# Side-chain swaps in a minibinder against a bacterial peroxiredoxin

The target is a bacterial thioredoxin-dependent peroxiredoxin.

Target sequence: MAPDFTLLDQNGEAVTLSKLRGKPVVLAFYPAASSPGCTKELCAFRDDLAAFESVDAVVLGISSNTVEEQKRFSEAQGYRFRLLADVGGKVRKLYGVPNTLGVLPGRVTYVIDKEGKVVKVHNSQMDFLSHVEEAKRALALMRS

Starting binder sequence: PPSFEDFGFTREETKEYLLELAEELPEEQGENIRKYVAADNEYILLMFADVFFDELKEIKKRR

Structure prediction before any mutation:
């Protein structure tokens, strides 16, 4: 089961994972808002958002950035999904997100089914586009 | 793949700014950064530049 949490999104609005039961959730942990890699990754989610919405999946980006930093990132790139401000990294720790090289916050995407069970964990620090593709593949397998 | 041009820093600027950042972080974190800067591996340096992008921009602004 995916650990529950409540965090503020880029608009200061609360998101509680357990309140999303009934919908698949793609939870994409990224190291740092507005970085070139995070921009490529989240722009790929943005460009494919319709595919996630077609199966009622909720896409959530998450990093240890503040609400203001997530808002700046979202506005600069036109993201229509929520970016969660995990200030202090408490949810990242709760999920046990592995570090890369032992020191870098990892880039890891969790696919969570509509009952709140983790069905896919994808870890890739520098293959930015693989996160959106593996999330889509996991959601497709869930429908079969 | 990303390049140093994607970050707006040269390879040498990236190393310089990462070393300055290492002095501002807790000892264990700073030591790890210095270790990877000394290794001078392009792929690893790009990982650090991506993760610490905002911090490196701030250091560049102070120059």
């Amino acid at each position: 089961m995916a650990p529950d949490f409540t965090l503020l999104d880029q608009n200061g609005e609360a998101v509680t994972l357990s309140k999303l039961r009934g919908k698949p959730v793609v939870l994409a942990f990224y190291p740092a808002a507005s970085s070139p890699g995070c921009t490529k990754e989240l722009c790929a989610f943005r460009d494919d958002l319709a595919a996630f919405e077609s199966v009622d999946a909720v896409v959530l980006g998450i990093s240890s950035n503040t609400v203001e930093e997530q808002k700046r990132f979202s506005e600069a790139q036109g993201y229509r999904f929520r970016l969660l401000a995990d200030v202090g990294g408490k949810v990242r720790k709760l999920y046990g997100v592995p570090n890369t090289l032992g020191v870098l916050p990892g880039r890891v995407t969790y696919v969570i089914d509509k009952e709140g069970k983790v069905v896919k964990v994808h870890n890739s620090q520098m293959d930015f586009l693989s996160h959106v593709e593996e999330a889509k593949r996991a959601l497709a397998l869930m429908r079969s | 793949p990303p390049s140093f041009e994607d970050f707006g820093f040269t390879r040498e600027e990236t190393k310089e700014y990462l070393l300055e950042l290492a002095e501002e972080l807790p000892e264990e974190q700073g030591e790890n950064i210095r270790k990877y800067v000394a290794a001078d591996n392009e792929y690893i340096l790009l990982m650090f530049a991506d993760v610490f992008f905002d911090e490196l921009k701030e250091i560049k602004k102070r120059r």

All structures and binding outcomes here are computational predictions, and none has been measured.

## 1. Gln29 to Lys

Gln29, in the binder's second helix, has no steady target contact. Against the parent sequence, here the starting design, predicted binding is about equivalent, and the swap is dropped. Lysine only grazes target Val103, probably too peripheral a contact to matter.

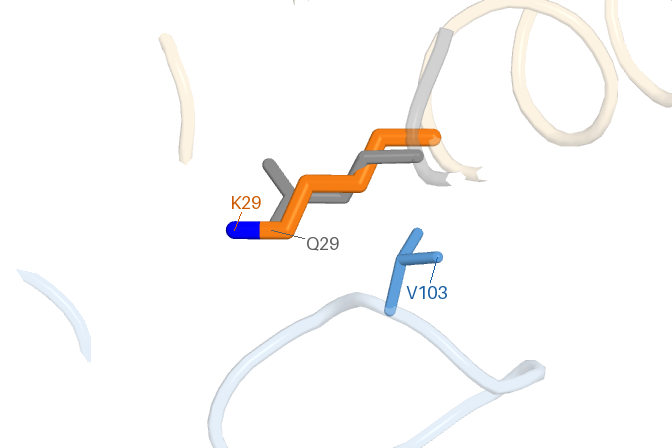
Gln29 to Lys near Val103, with the old side chain gray, the new one orange and target residues blue. Here and below, any dashes link polar atoms that lie close in one sampled model; the description keeps to bonds found in a majority of the models.

## 2. Pro2 to Met

Pro2, in the binder's N-terminal loop, rests on target Met126 and Phe128. With methionine here, predicted affinity increases, and this mutant becomes the parent sequence. Met2 keeps both contacts and adds target Pro36 and Lys40. Its flexible, nonpolar chain probably fits this patch better, outweighing losses that include binder Asp6's salt bridge to Lys40.

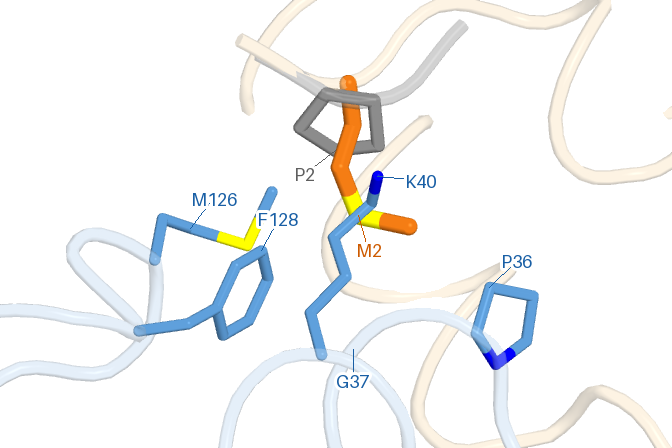
Pro2 to Met with target Pro36, Gly37, Lys40, Met126 and Phe128.

## 3. Pro1 to Ser, Val51 to Ala, Asp54 to Arg

Binder Pro1 has no steady contact. In the third helix, Val51 lies against target Pro31 and Leu104, and Asp54 grazes target Ala33. In predicted binding, the mutant is a large improvement, and all three swaps enter the parent sequence.

Ser1 brushes target Lys40, and Ala51 keeps valine's partners. Arg54 hydrogen-bonds to the backbone of target Ser64 and packs against target Glu69, forming a salt bridge. These bonds plausibly help, although this mutant cannot apportion the credit.

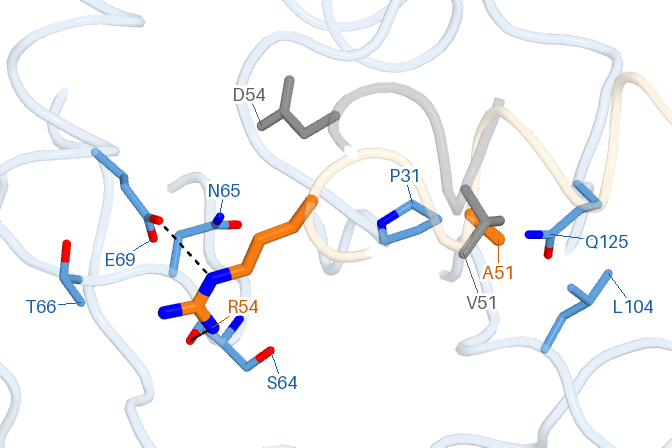
Val51 to Ala and Asp54 to Arg with target Pro31, Ser64, Glu69 and Leu104.

## 4. Phe7 to Tyr, Phe53 to Tyr, Arg54 to Glu

Binder Phe7 touches target Pro36, Phe53 covers target Ser34 through Pro36, and Arg54 holds target Ser64 and Glu69. Together, these swaps appear strongly unfavorable to modelled binding. Both tyrosines retain Pro36, but Tyr53 loses Ser34 and Glu54 makes neither of arginine's bonds. Any of the three could contribute.

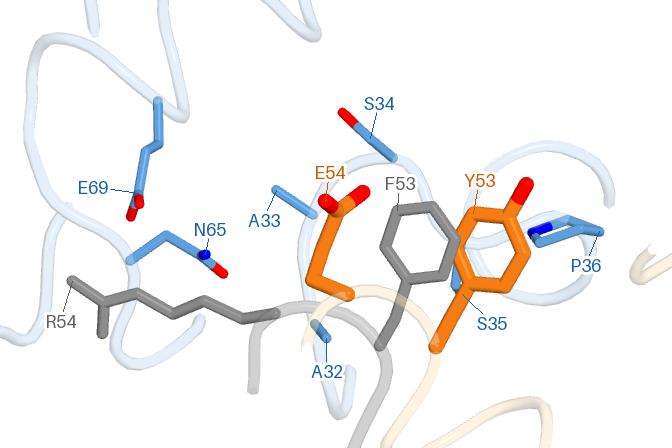
Phe53 to Tyr and Arg54 to Glu with target Ala32 through Pro36 and Glu69.

## 5. Arg54 to Glu

Binder Arg54, the partner of target Ser64 and Glu69, now changes alone. Relative to the parent sequence, predicted binding is far worse. Glu54 sits close to the like-charged Glu69, presumably turning attraction into repulsion. This swap alone could account for the preceding mutant's decline.

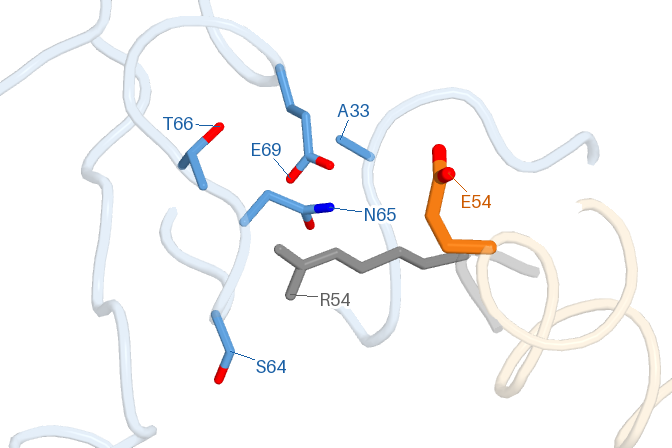
Arg54 to Glu with target Ser64, Asn65, Thr66 and Glu69.

## 6. Phe7 to Trp, Leu25 to Val, Phe48 to Ala

Binder Phe7 contacts target Pro36, loop residue Leu25 grazes target Val103, and third-helix Phe48 lies across target Leu101, Val103 and Leu104. With these swaps, affinity is expected to fall sharply. No reliable complex is predicted. Removing the Phe48 ring from that hydrophobic loop is a plausible but unisolated cause.

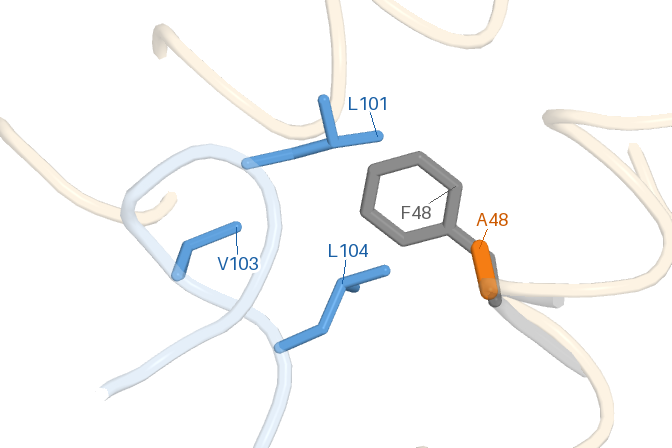
Phe48 to Ala with target Leu101, Val103 and Leu104.

## 7. Phe7 to Glu, Leu25 to Thr, Phe53 to Leu

Binder Phe7 and Phe53 both meet target Pro36, while Leu25 just reaches target Val103. For predicted binding, this mutant is a long step backward. Its placement on the target is uncertain. Losing both rings around Pro36 may be responsible, since aromatic faces pack well against proline.

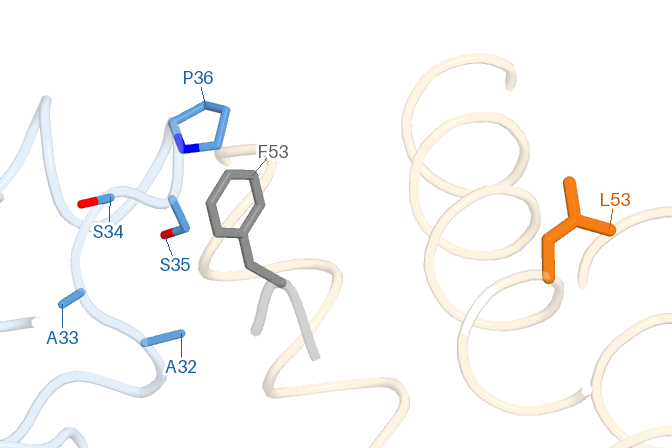
Phe53 to Leu, laid onto the parent's pose, with target Ala32 through Pro36.

## 8. Asp50 to Gly

From the binder's third helix, Asp50 hydrogen-bonds to target Ser35 and the Gly37 backbone, and forms a salt bridge with target Arg107. Glycine here seems highly unfavorable to predicted binding, and no dependable binding arrangement emerges. The swap probably removes a polar anchor and may also loosen the helix.

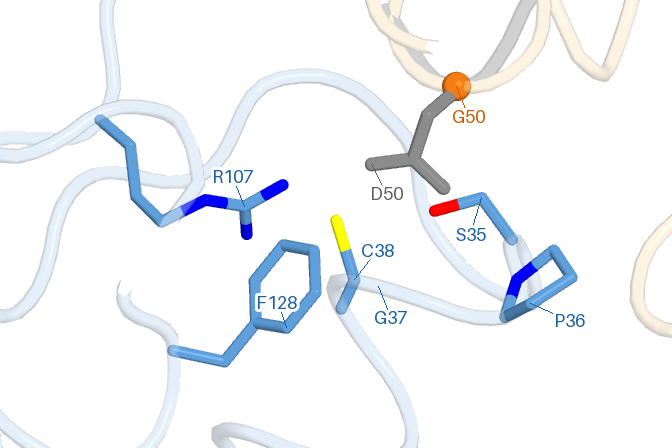
Asp50 to Gly with target Ser35, Gly37 and Arg107.

## 9. Phe7 to Tyr, Leu21 to Phe, Ile33 to Met

Binder Phe7 touches target Pro36, first-helix Leu21 has no steady contact, and second-helix Ile33 rests on target Val103. Compared with the parent sequence, computed binding is much worse. Tyr7 keeps Pro36 and Phe21 stays off the target, but Met33 only skims Val103. Binder Met2 and Phe48 lose target Met126 and Leu101, respectively, suggesting a packing shift attributable to no single swap.

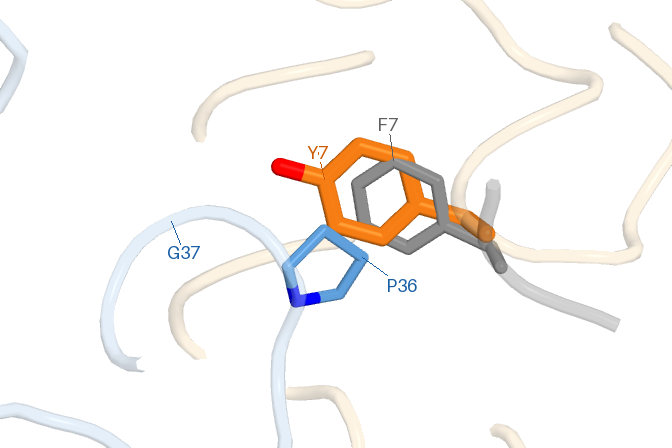
Phe7 to Tyr with target Pro36 and Gly37.

## 10. Phe48 to Leu

Binder Phe48 spans target Leu101, Val103 and Leu104. With leucine in its place, predicted affinity drops steeply. Leu48 reaches only Leu104, and a regained hydrogen bond from binder Tyr36 to the Leu101 backbone does not compensate. The loop apparently needs the ring's breadth as well as its hydrophobicity.

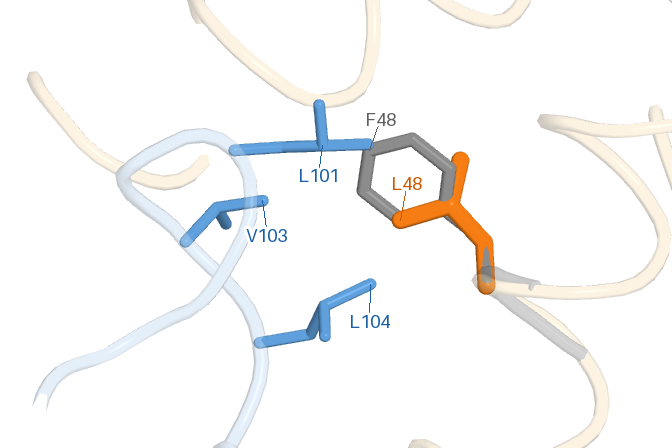
Phe48 to Leu with target Leu101, Val103 and Leu104.

## 11. Ala51 to Phe

Binder Ala51 sits against target Pro31 and Leu104. In modelled binding, phenylalanine is a major setback. The ring adds target Ala32 and Pro105, but binder Met47 and Phe52 lose Leu104, and binder Arg54 ends up near the like-charged target Arg72. Bulk here probably displaces the neighboring contacts.

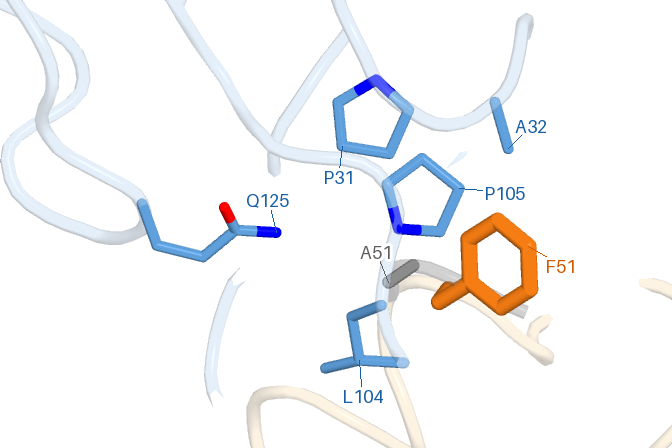
Ala51 to Phe with target Pro31, Ala32, Leu104 and Pro105.

## 12. Tyr43 to Asp, Met47 to Asp, Ala51 to Tyr

Along the binder's third helix, Tyr43 touches target Met126, Met47 contacts target Leu101, Leu104, Gln125 and Met126, and Ala51 meets target Pro31 and Leu104. The combination looks very unfavorable to predicted binding, and the complex cannot be modelled with confidence. Charges facing a largely nonpolar surface and crowding at position 51 are both plausible causes.

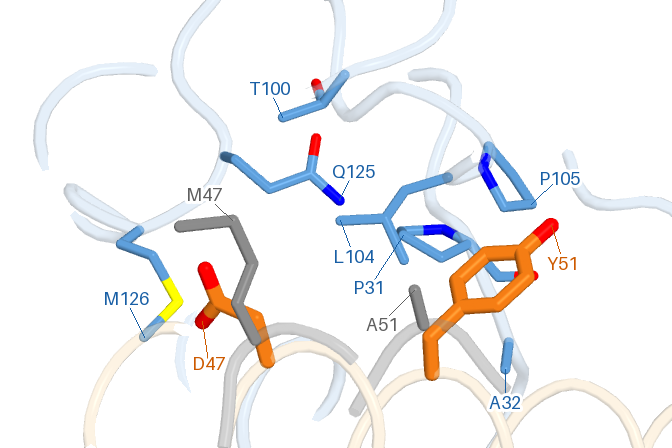
Met47 to Asp and Ala51 to Tyr, laid onto the parent's pose, with target Pro31, Leu104, Gln125 and Met126.

## 13. Phe53 to Gly

Binder Phe53 covers target Ser34, Ser35 and Pro36. Against the parent sequence, the mutant's predicted binding is far worse. Gly53 has no steady contact, so lost packing is the likely reason, perhaps compounded by a more flexible helix.

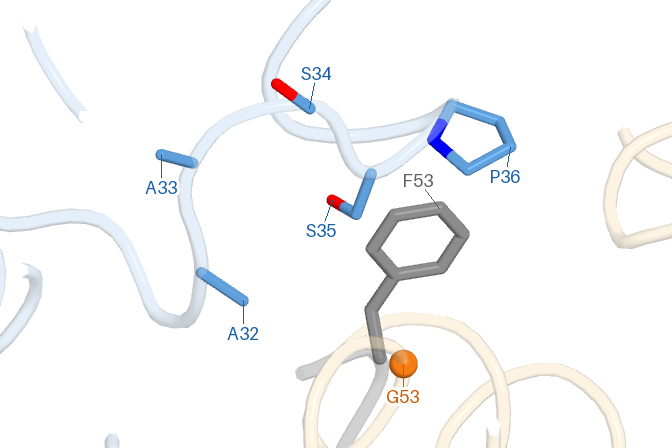
Phe53 to Gly with target Ala32 through Pro36.

## 14. Phe48 to Arg

Binder Phe48 lies on target Leu101, Val103 and Leu104. With arginine there, affinity is predicted to decrease greatly, and no trustworthy complex results. A charged side chain is presumably a poor match for three aliphatic partners.

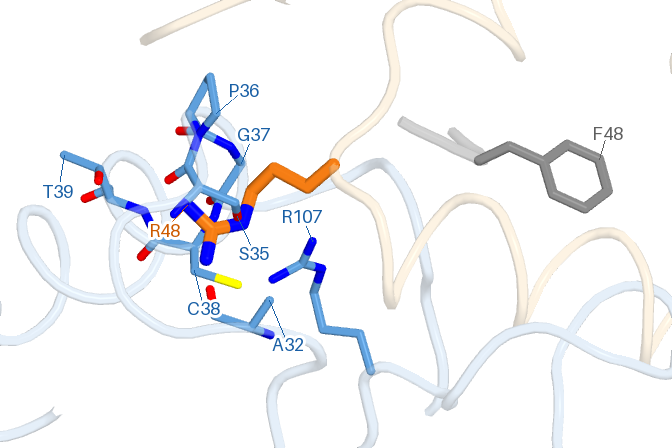
Phe48 to Arg, laid onto the parent's pose, with target Ser35 through Thr39 and Arg107.

## 15. Arg54 to Met

Binder Arg54 bonds to target Glu69 and the Ser64 backbone. For predicted binding, methionine is a step backward, though a smaller one than glutamate. Met54 still leans on Glu69 but makes neither bond. The order of positive, neutral, then negative suggests that charge matters here beyond packing.

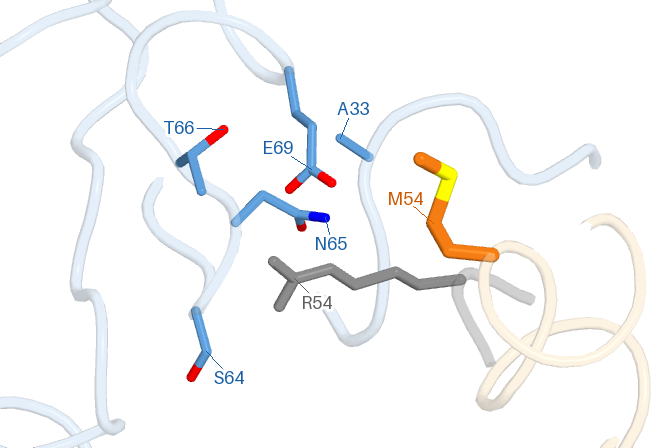
Arg54 to Met with target Ser64, Asn65, Thr66 and Glu69.

## 16. Met2 to Tyr

In the parent sequence, Met2 contacts target Pro36, Met126 and Phe128. Tyrosine appears unfavorable to computed binding. It keeps those partners and adds target Gly37 and Lys40, so the contacts do not explain the decline. A rigid ring may fit less comfortably than methionine.

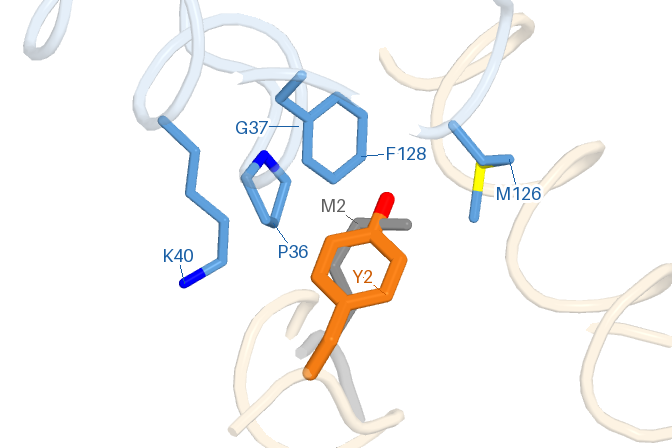
Met2 to Tyr with target Pro36, Gly37, Lys40, Met126 and Phe128.

## 17. Ser1 to Glu

Ser1, at the binder's N-terminus, brushes target Lys40. Mutant and parent sequence are about equivalent in predicted binding, so serine stays. Glu1 likewise only brushes Lys40, and the terminus is probably too loosely held to exploit the opposite charge.

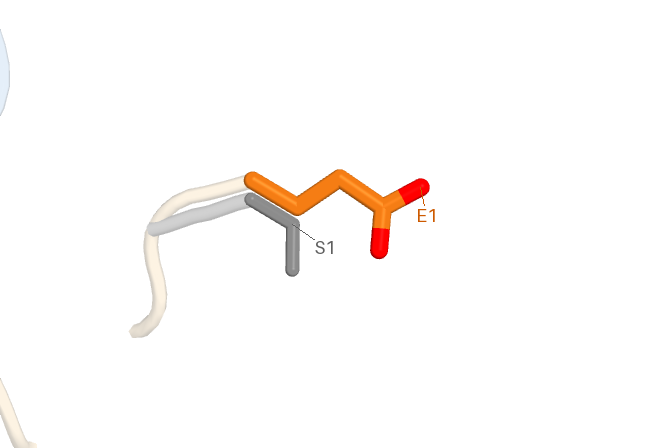
Ser1 to Glu, with no target residue close enough to be drawn.

## 18. Phe53 to Ser

Binder Phe53 rests on target Ser34 through Pro36. With serine here, predicted affinity falls markedly. Ser53 retains only Ser35, and binder Phe48 loses target Leu101. Like glycine, serine seems too small to cover this stretch.

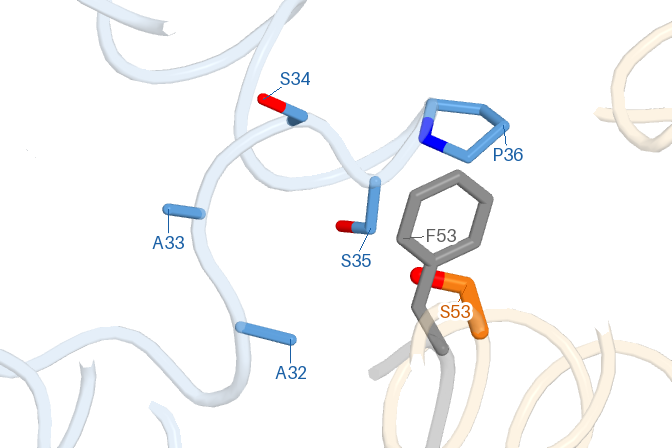
Phe53 to Ser with target Ala32 through Pro36.

## 19. Met2 to Ile, Phe7 to Val, Phe48 to Trp

Binder Met2 touches target Pro36, Met126 and Phe128, Phe7 also meets Pro36, and Phe48 spans target Leu101, Val103 and Leu104. In predicted binding, the mutant is a large step back. Every one of these contacts persists, and Ile2 adds target Lys40, leaving the loss unexplained. Side-chain shape may matter, but no swap is isolated.

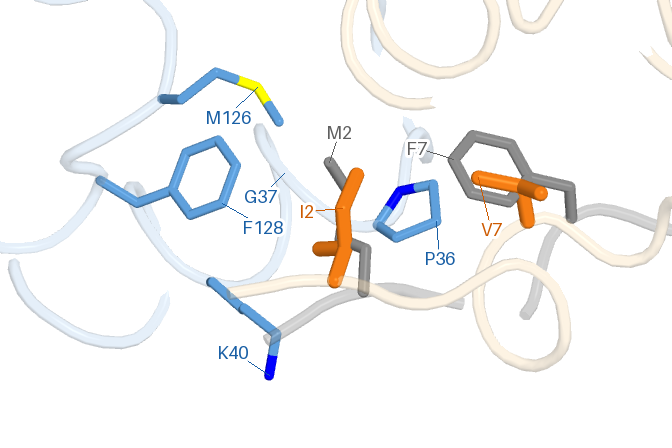
Met2 to Ile and Phe7 to Val with target Pro36, Gly37, Lys40, Met126 and Phe128.

## What the predictions favor

The best design is mutant 3, which carries Pro1 to Ser, Pro2 to Met, Val51 to Ala and Asp54 to Arg. Its interface is confidently modelled, and it is predicted to bind far better than the starting design.

Final binder sequence: SMSFEDFGFTREETKEYLLELAEELPEEQGENIRKYVAADNEYILLMFADAFFRELKEIKKRR

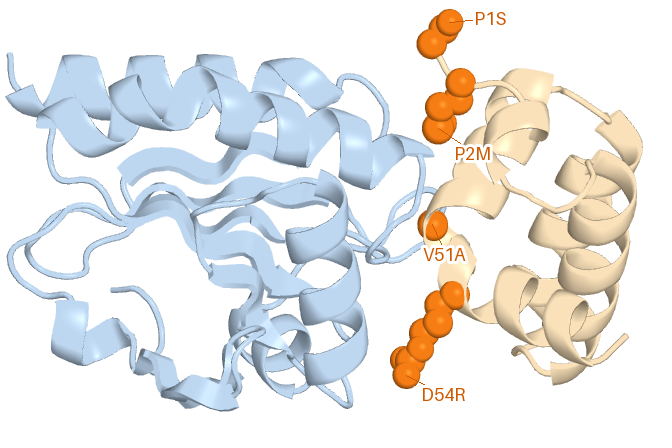
The final complex, with the target pale blue, the binder pale orange and side chains that differ from the start as orange spheres.

The binder's third helix carries most of the interface. The predictions favor two polar anchors there: Asp50 for target Ser35, Gly37 and Arg107, and Arg54 for target Ser64 and Glu69. They also favor phenylalanine at 48, against the target's Leu101–Leu104 loop, and at 53, over target Ser34 through Pro36, with a small residue at 51. Outside this helix, flexible, nonpolar Met2 suits target Pro36, Met126 and Phe128.

Binder Phe7, Ile33, Tyr43 and Met47 add packing but are changed only in combinations, so their individual importance is uncertain. Positions 1 and 29 tolerate the swaps tried.

The predictions argue against removing the carboxylate at 50, losing the positive charge at 54, shrinking the ring at 48 or 53, placing a charge at 48, or adding a bulky ring at 2 or 51, even when it touches more of the target.